The target is the signal transduction histidine kinase dimerisation/phosphoacceptor domain-containing protein from Candidatus Aeolococcaceae.

Target sequence: MAEPPFQDGGDAPGGSAHLRHLAHELRQPLVVAVGYVSMLEDGSFGELPAEVRTVLRTVAERLDAMNGIIDDFAEGGEPAL

Starting minibinder sequence: PSEEELGRYMVRRSEEILDEHPGLSPEDVAFVRSAIREYRREGAASPVASANLGDAFLILLSAVRRQ

The predicted pose of the binder on its target:
Amino acid sequence: MAEPPFQDGGDAPGGSAHLRHLAHELRQPLVVAVGYVSMLEDGSFGELPAEVRTVLRTVAERLDAMNGIIDDFAEGGEPAL
Amino acid sequence: PSEEELGRYMVRRSEEILDEHPGLSPEDVAFVRSAIREYRREGAASPVASANLGDAFLILLSAVRRQ
């Protein structure tokens, strides 16, 4: 039985391609935030008080979690053929 | 700090991580090295080179945090 041509979550509006585009757009500002936090933690702006370093560690962990969420929806939406 | 300063930092830090973390897959190492090389050639004014460097940086940081 021949199936009619149709797209399966790929090129249709609101499908996998849309999610991958959105993920790309979100990663751009995310990387900048990750980069500056990494610079701060590495001492690029000088030594920081311990309490500030603890807060930065938390922010870095939240950014890593955001990257994971982005990966999940971009890859989870991609159809397997 | 300017976008150029951030990019230079990312290149330097990425090279440090590559030297310290032999557990990266050959494919990731190749991608990261290519992204660094392209960024050095084209600079911060190239959106593609900047995006690829950012992607490489995230790959490397994820590897560090898993150890």
């Amino acid at each position: 039985m021949a199936e009619p041509p149709f797209q399966d979550g790929g090129d249709a509006p609101g499908g996998s391609a849309h999610l991958r585009h959105l993920a790309h757009e979100l990663r751009q500002p995310l990387v900048v935030a990750v980069g500056y936090v990494s610079m701060l933690e590495d001492g690029s702006f000088g030594e920081l008080p311990a309490e500030v370093r603890t807060v930065l560690r938390t922010v870095a962990e939240r950014l890593d979690a955001m990257n994971g969420i982005i990966d999940d929806f971009a890859e989870g939406g991609e159809p397997a053929l | 700090p300017s976008e150029e300063e951030l990019g230079r930092y990312m290149v330097r830090r990425s090279e440090e991580i590559l030297d310290e973390h032999p557990g990266l897959s050959p494919e990731d190492v190749a991608f990261v090295r290519s992204a660094i090389r392209e960024y050095r050639r084209e600079g911060a004014a190239s959106p593609v080179a900047s995006a690829n460097l950012g992607d490489a940086f995230l790959i490397l940081l994820s590897a560090v945090r898993r150890q």

All structures here are computed models of binder and target together, so every binding outcome is a prediction rather than a measurement.

## Variant 1: positions 9, 55 and 57

Mutating Y to A at position 9, D to V at position 55 and F to Y at position 57 is expected to hurt greatly. On binder helix 1, Y9 hydrogen-bonds to target S38 and D42 and lies against M39; alanine gives this up and touches target F45 instead. On helix 3, V55 and Y57 find new contacts, but the pose shifts and binder P1 leaves target Y36 and F45. Losing the Y9 ring is a plausible cause. The starting design remains the parent sequence.

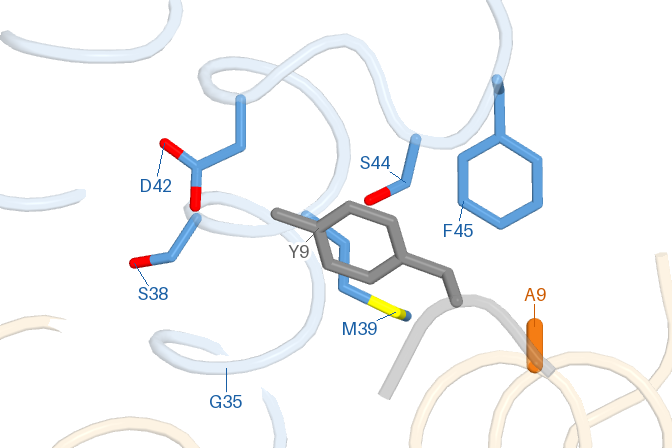
Y to A at position 9 near target S38, M39 and D42, with the old side chain gray, the new one orange and target residues blue. Each close-up shows one of several predicted models, with close polar atoms joined by dashes; the text counts only contacts that most of the models share.

## Variant 2: positions 3, 19 and 61

Together, E to P at position 3, D to R at position 19 and L to R at position 61 are expected to help. On binder helix 3, L61 only grazes target V34, whereas arginine rests against it and forms a salt bridge with target D64. Binder L58 also reaches target N67. Positions 3 and 19 make no steady contact, so the likeliest contributor is arginine, whose long stem and positive tip suit a nonpolar patch beside an acid. All three mutations are kept.

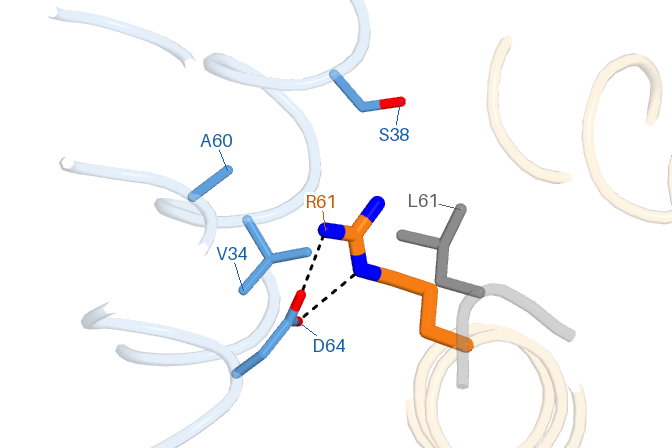
L to R at position 61, with target V34, S38, A60 and D64.

## Variant 3: positions 8 and 59

Changing R to Q at position 8 and I to A at position 59 is expected to help. Neither position engages the target steadily, before or after. Elsewhere, binder L58 gains packing against target L30, while binder E16 comes near the like-charged target D42. These contacts do not clearly explain the gain. Both mutations join the parent sequence.

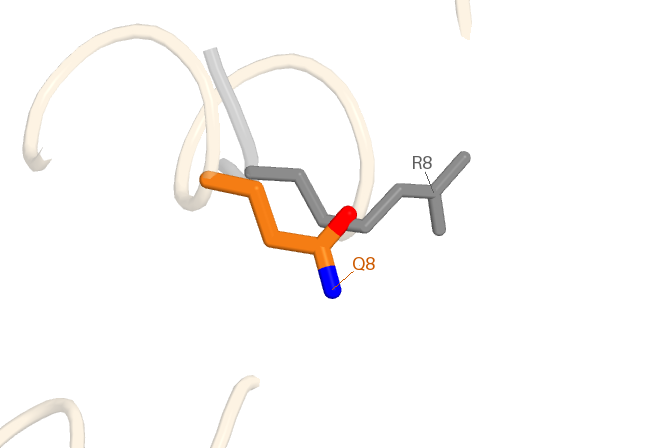
R to Q at position 8, with no target residue close enough to draw.

## Variant 4: positions 10, 54 and 58

This variant carries M to L at position 10, G to T at position 54 and L to F at position 58, and is expected to hurt badly. L10 still meets target V31. On helix 3, T54 packs against target R27 and V31, while F58 loses leucine's contact with R27. Binder D55 gains a salt bridge to target R27, but binder R13 and F57 part from target D42 and V34, respectively. Added bulk may disturb how the helix sits. Nothing is kept.

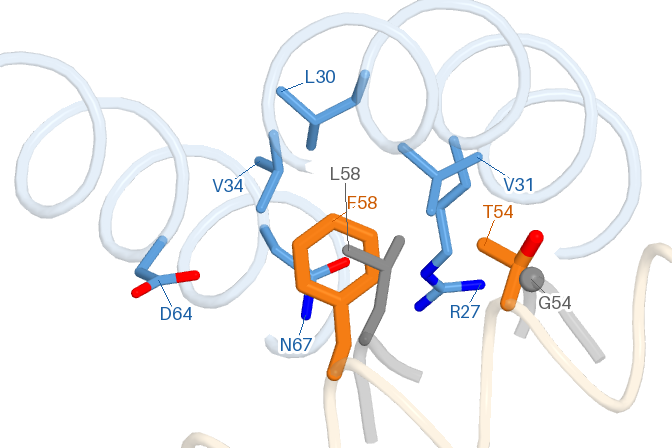
L to F at position 58 and G to T at position 54, with target R27, L30, V31 and V34.

## Variant 5: positions 52 and 54

The pair N to M at position 52 and G to L at position 54 is expected to hurt greatly. Position 52 stays off the interface. L54 presses on target V31, which glycine only skims, and binder L58 loses target L30. As with threonine, a side chain at 54 may hold helix 3 away from the target. The parent sequence stands.

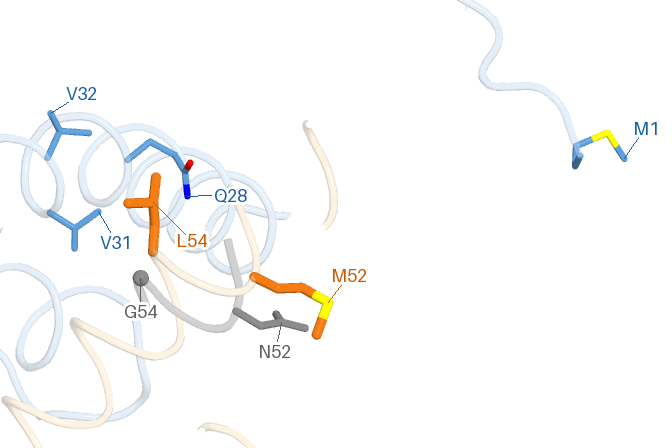
G to L at position 54 and N to M at position 52, with target Q28, V31 and V32.

## Variant 6: positions 6, 9 and 58

With L to F at position 6, Y to F at position 9 and L to M at position 58, little change is expected. F6 keeps target V32, G35 and Y36 and adds M39. F9 loses tyrosine's hydrogen bonds but covers target S38, M39 and D42, and M58 holds leucine's partners except target R27. Binder R12 replaces R13 in pairing with target D42. The ring at 9 may matter more than its hydroxyl, although the other changes could be compensating. The variant is not adopted.

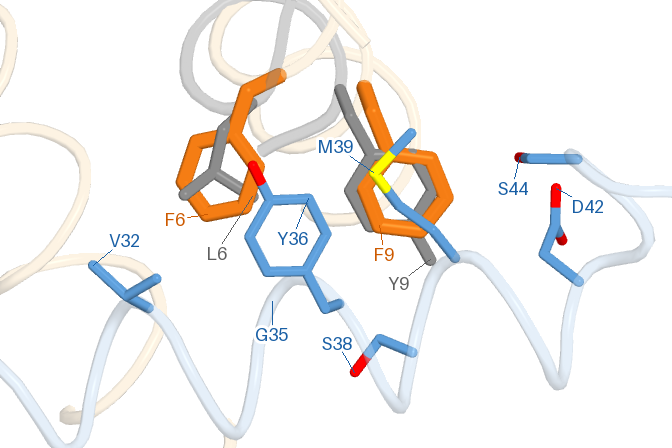
Y to F at position 9 and L to F at position 6, with target V32, Y36, S38, M39 and D42.

## Variant 7: positions 9, 58 and 62

Combining Y to F at position 9, L to E at position 58 and S to D at position 62 is expected to hurt severely. The binder cannot be placed reliably, so its new contacts are unknown. Since F9 is tolerated in variant 6, suspicion falls on the acids, especially E58, which would bring charge against target L30, V31 and V34. All three are dropped.

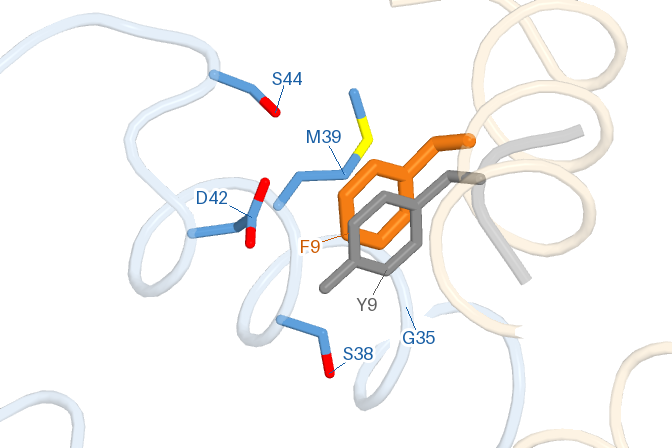
Y to F at position 9, with target S38, M39 and D42.

## Variant 8: positions 9, 55 and 57

The mutations Y to D at position 9, D to Q at position 55 and F to L at position 57 are expected to hurt greatly. No dependable pose emerges. Aspartate would remove the ring at 9 and put a negative charge near target D42, and leucine may fit target V34 less well than F57 does. The parent sequence is unchanged.

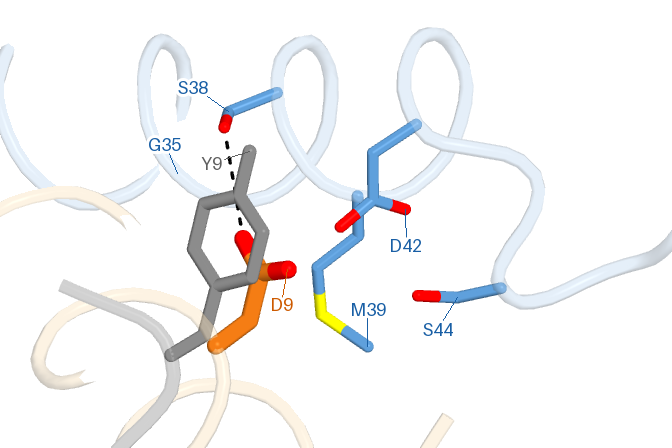
Y to D at position 9, with target S38, M39 and D42.

## Variant 9: positions 6, 57 and 61

Here L to V at position 6, F to V at position 57 and R to W at position 61 are expected to hurt badly. The binder's placement is uncertain. The short valines may fail to reach target V32 and V34, and tryptophan cannot replace the salt bridge to target D64. None carries forward.

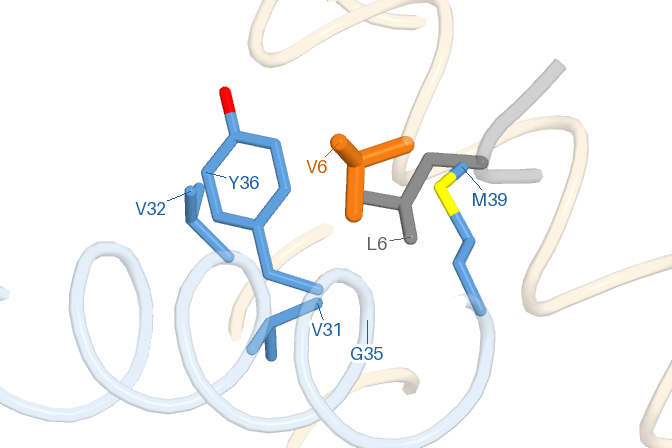
L to V at position 6, with target V32, G35 and Y36.

## Variant 10: positions 9, 29 and 61

Mutating Y to A at position 9, V to T at position 29 and R to L at position 61 is expected to hurt greatly. A9 retains only target M39, and L61 loses the salt bridge to target D64 and most contact with V34. Position 29, on helix 2, makes no steady contact. New bonds from binder R12 to target D42 and S44 apparently cannot offset losses on both interface helices. The variant is set aside.

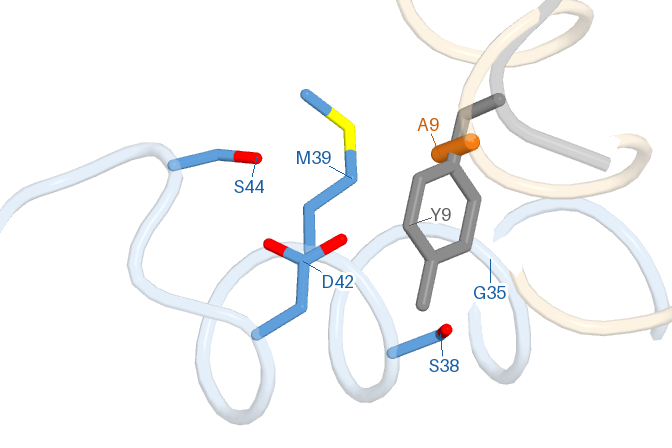
Y to A at position 9, with target S38, M39, D42 and S44.

## Variant 11: positions 10, 14 and 31

Together, M to I at position 10, S to N at position 14 and F to R at position 31 are expected to help. I10 touches target V31 less than methionine does, binder positions 14 and 31 stay off the interface, and binder R13 loses its salt bridge to target D42. The contacts do not account for the gain. All three enter the parent sequence.

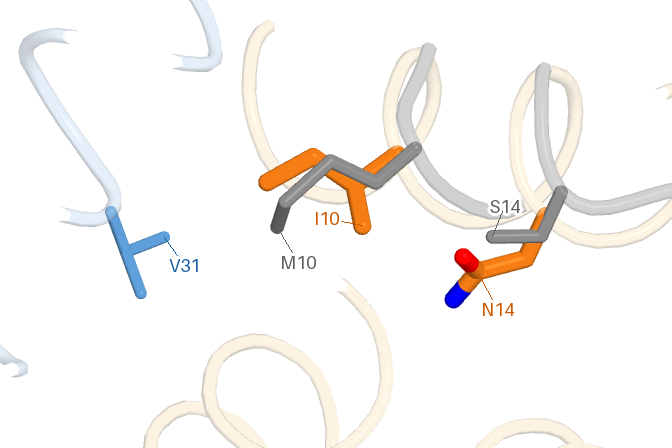
M to I at position 10 and S to N at position 14, with target V31.

## Variant 12: positions 10, 54 and 58

Changing I to K at position 10, G to L at position 54 and L to I at position 58 is expected to hurt severely. The model gives no trustworthy pose. In the parent sequence all three positions border target V31, so new charge, bulk or branching around that nonpolar residue could each be responsible. None is retained.

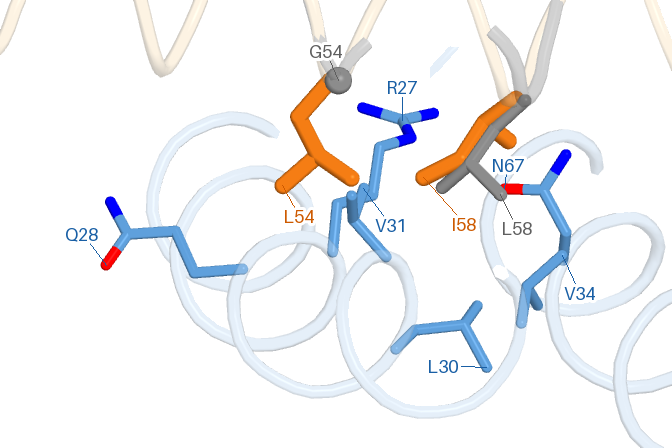
L to I at position 58 and G to L at position 54, overlaid on the parent sequence's pose, with target R27, L30, V31 and V34.

## Variant 13: positions 57 and 65

The pair F to I at position 57 and R to Y at position 65 is expected to hurt greatly. F57 rests on target V34 and R65 forms a salt bridge with target D64, while neither replacement holds a steady contact. Either loss could loosen helix 3. The parent sequence stays.

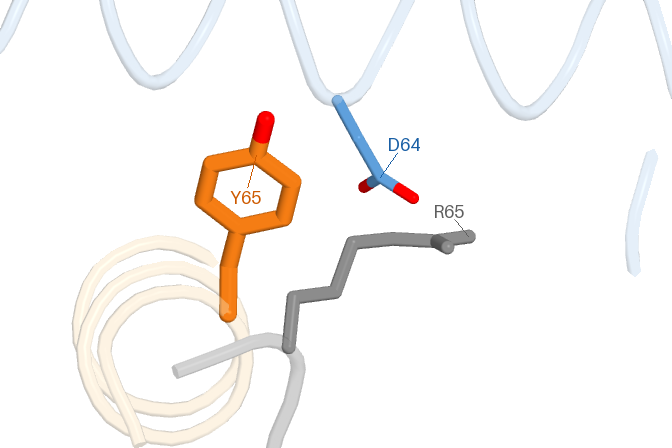
R to Y at position 65, with target D64.

## Variant 14: positions 1, 57 and 62

This variant makes P to A at position 1, F to L at position 57 and S to V at position 62, and is expected to hurt badly. At the binder's N-terminus, A1 keeps the backbone hydrogen bond to target Y36 but loses M39. L57 only brushes target V34, and V62 scarcely reaches target N67 and D71. Replacing F57 again accompanies a large setback, though it is never tested alone. The mutations are discarded.

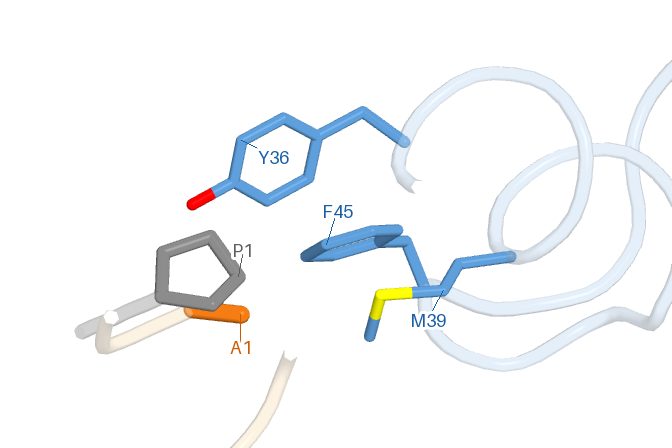
P to A at position 1, with target Y36, M39 and F45.

## Variant 15: positions 1 and 55

Making P to L at position 1 and D to E at position 55 is expected to neither help nor hurt appreciably. L1 reproduces proline's contacts with target Y36, M39 and F45. The longer E55 hydrogen-bonds to target H24 and Q28 and lies against R27, but such polar contacts may do little more than replace bonds to water. The parent sequence is retained.

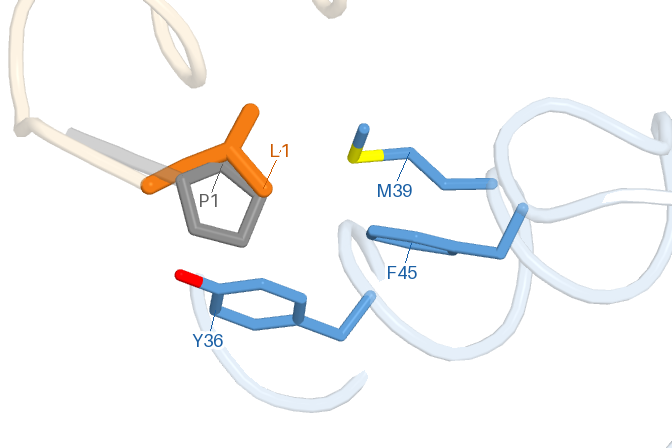
P to L at position 1, with target Y36, M39 and F45.

## Variant 16: positions 9, 14 and 19

With Y to H at position 9, N to S at position 14 and R to D at position 19, predicted binding is about the same. Histidine's polar ring still covers target S38, M39 and D42, and hydrogen-bonds to S38 and the M39 backbone, though no longer to D42. The other mutations restore starting residues off the interface, suggesting that binder N14 and R19 are not essential. The variant is not taken forward.

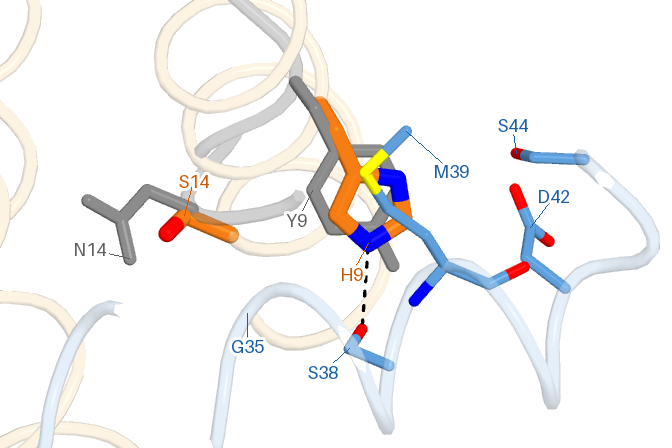
Y to H at position 9 and N to S at position 14, with target S38, M39 and D42.

## Variant 17: positions 3, 9 and 31

The combination of P to A at position 3, Y to W at position 9 and R to Y at position 31 is expected to hurt. W9 keeps tyrosine's packing and a hydrogen bond to target D42, but bonds to target S44 instead of S38. The larger ring may fit less well, or binder positions 3 and 31 may matter despite making no steady contact. None is kept.

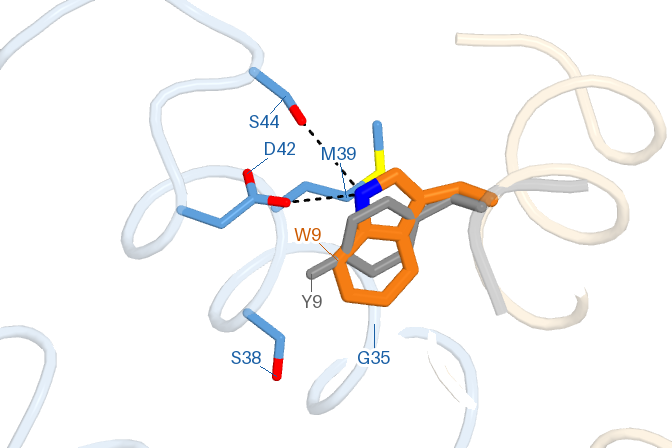
Y to W at position 9, with target S38, M39, D42 and S44.

## What the predictions favor

The best design is variant 11, which includes the mutations of variants 2 and 3 and is predicted to bind far better than the start, with a confidently modeled interface.

Final sequence: PSPEELGQYIVRRNEEILREHPGLSPEDVARVRSAIREYRREGAASPVASANLGDAFLALRSAVRRQ

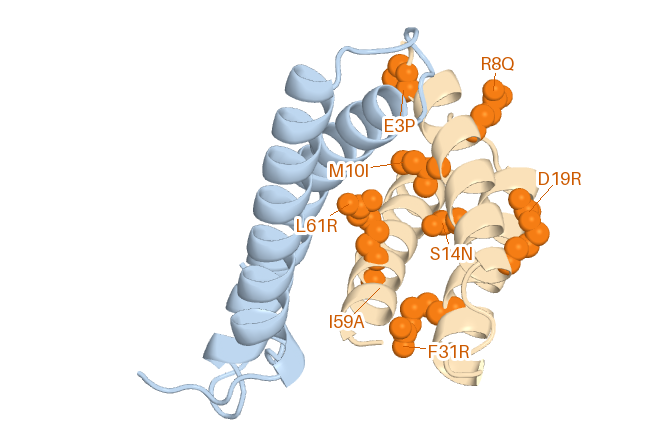
The final complex, with the target pale blue, the binder pale orange and side chains that differ from the start as orange spheres.

Because mutations come in groups, each positional preference is an inference. Near the binder's N-terminus, the predictions favor proline or leucine at 1 against target Y36, M39 and F45, and leucine or phenylalanine at 6 over target V32 and G35. Position 9 suits a moderately sized ring against target S38, M39 and D42: tyrosine, with phenylalanine and histidine apparently tolerated.

On helix 3, they favor glycine at 54 beside target V31, phenylalanine at 57 on target V34, and leucine or methionine at 58 against target L30, V31 and V34. Arginines at 61 and 65 complement target D64. Positions off the interface deserve attention too, since some gains come without an evident contact.

The predictions argue against small or acidic residues at 9, added bulk at 54, any tested replacement of F57, an acidic, aromatic or beta-branched residue at 58, and removing either arginine that faces target D64.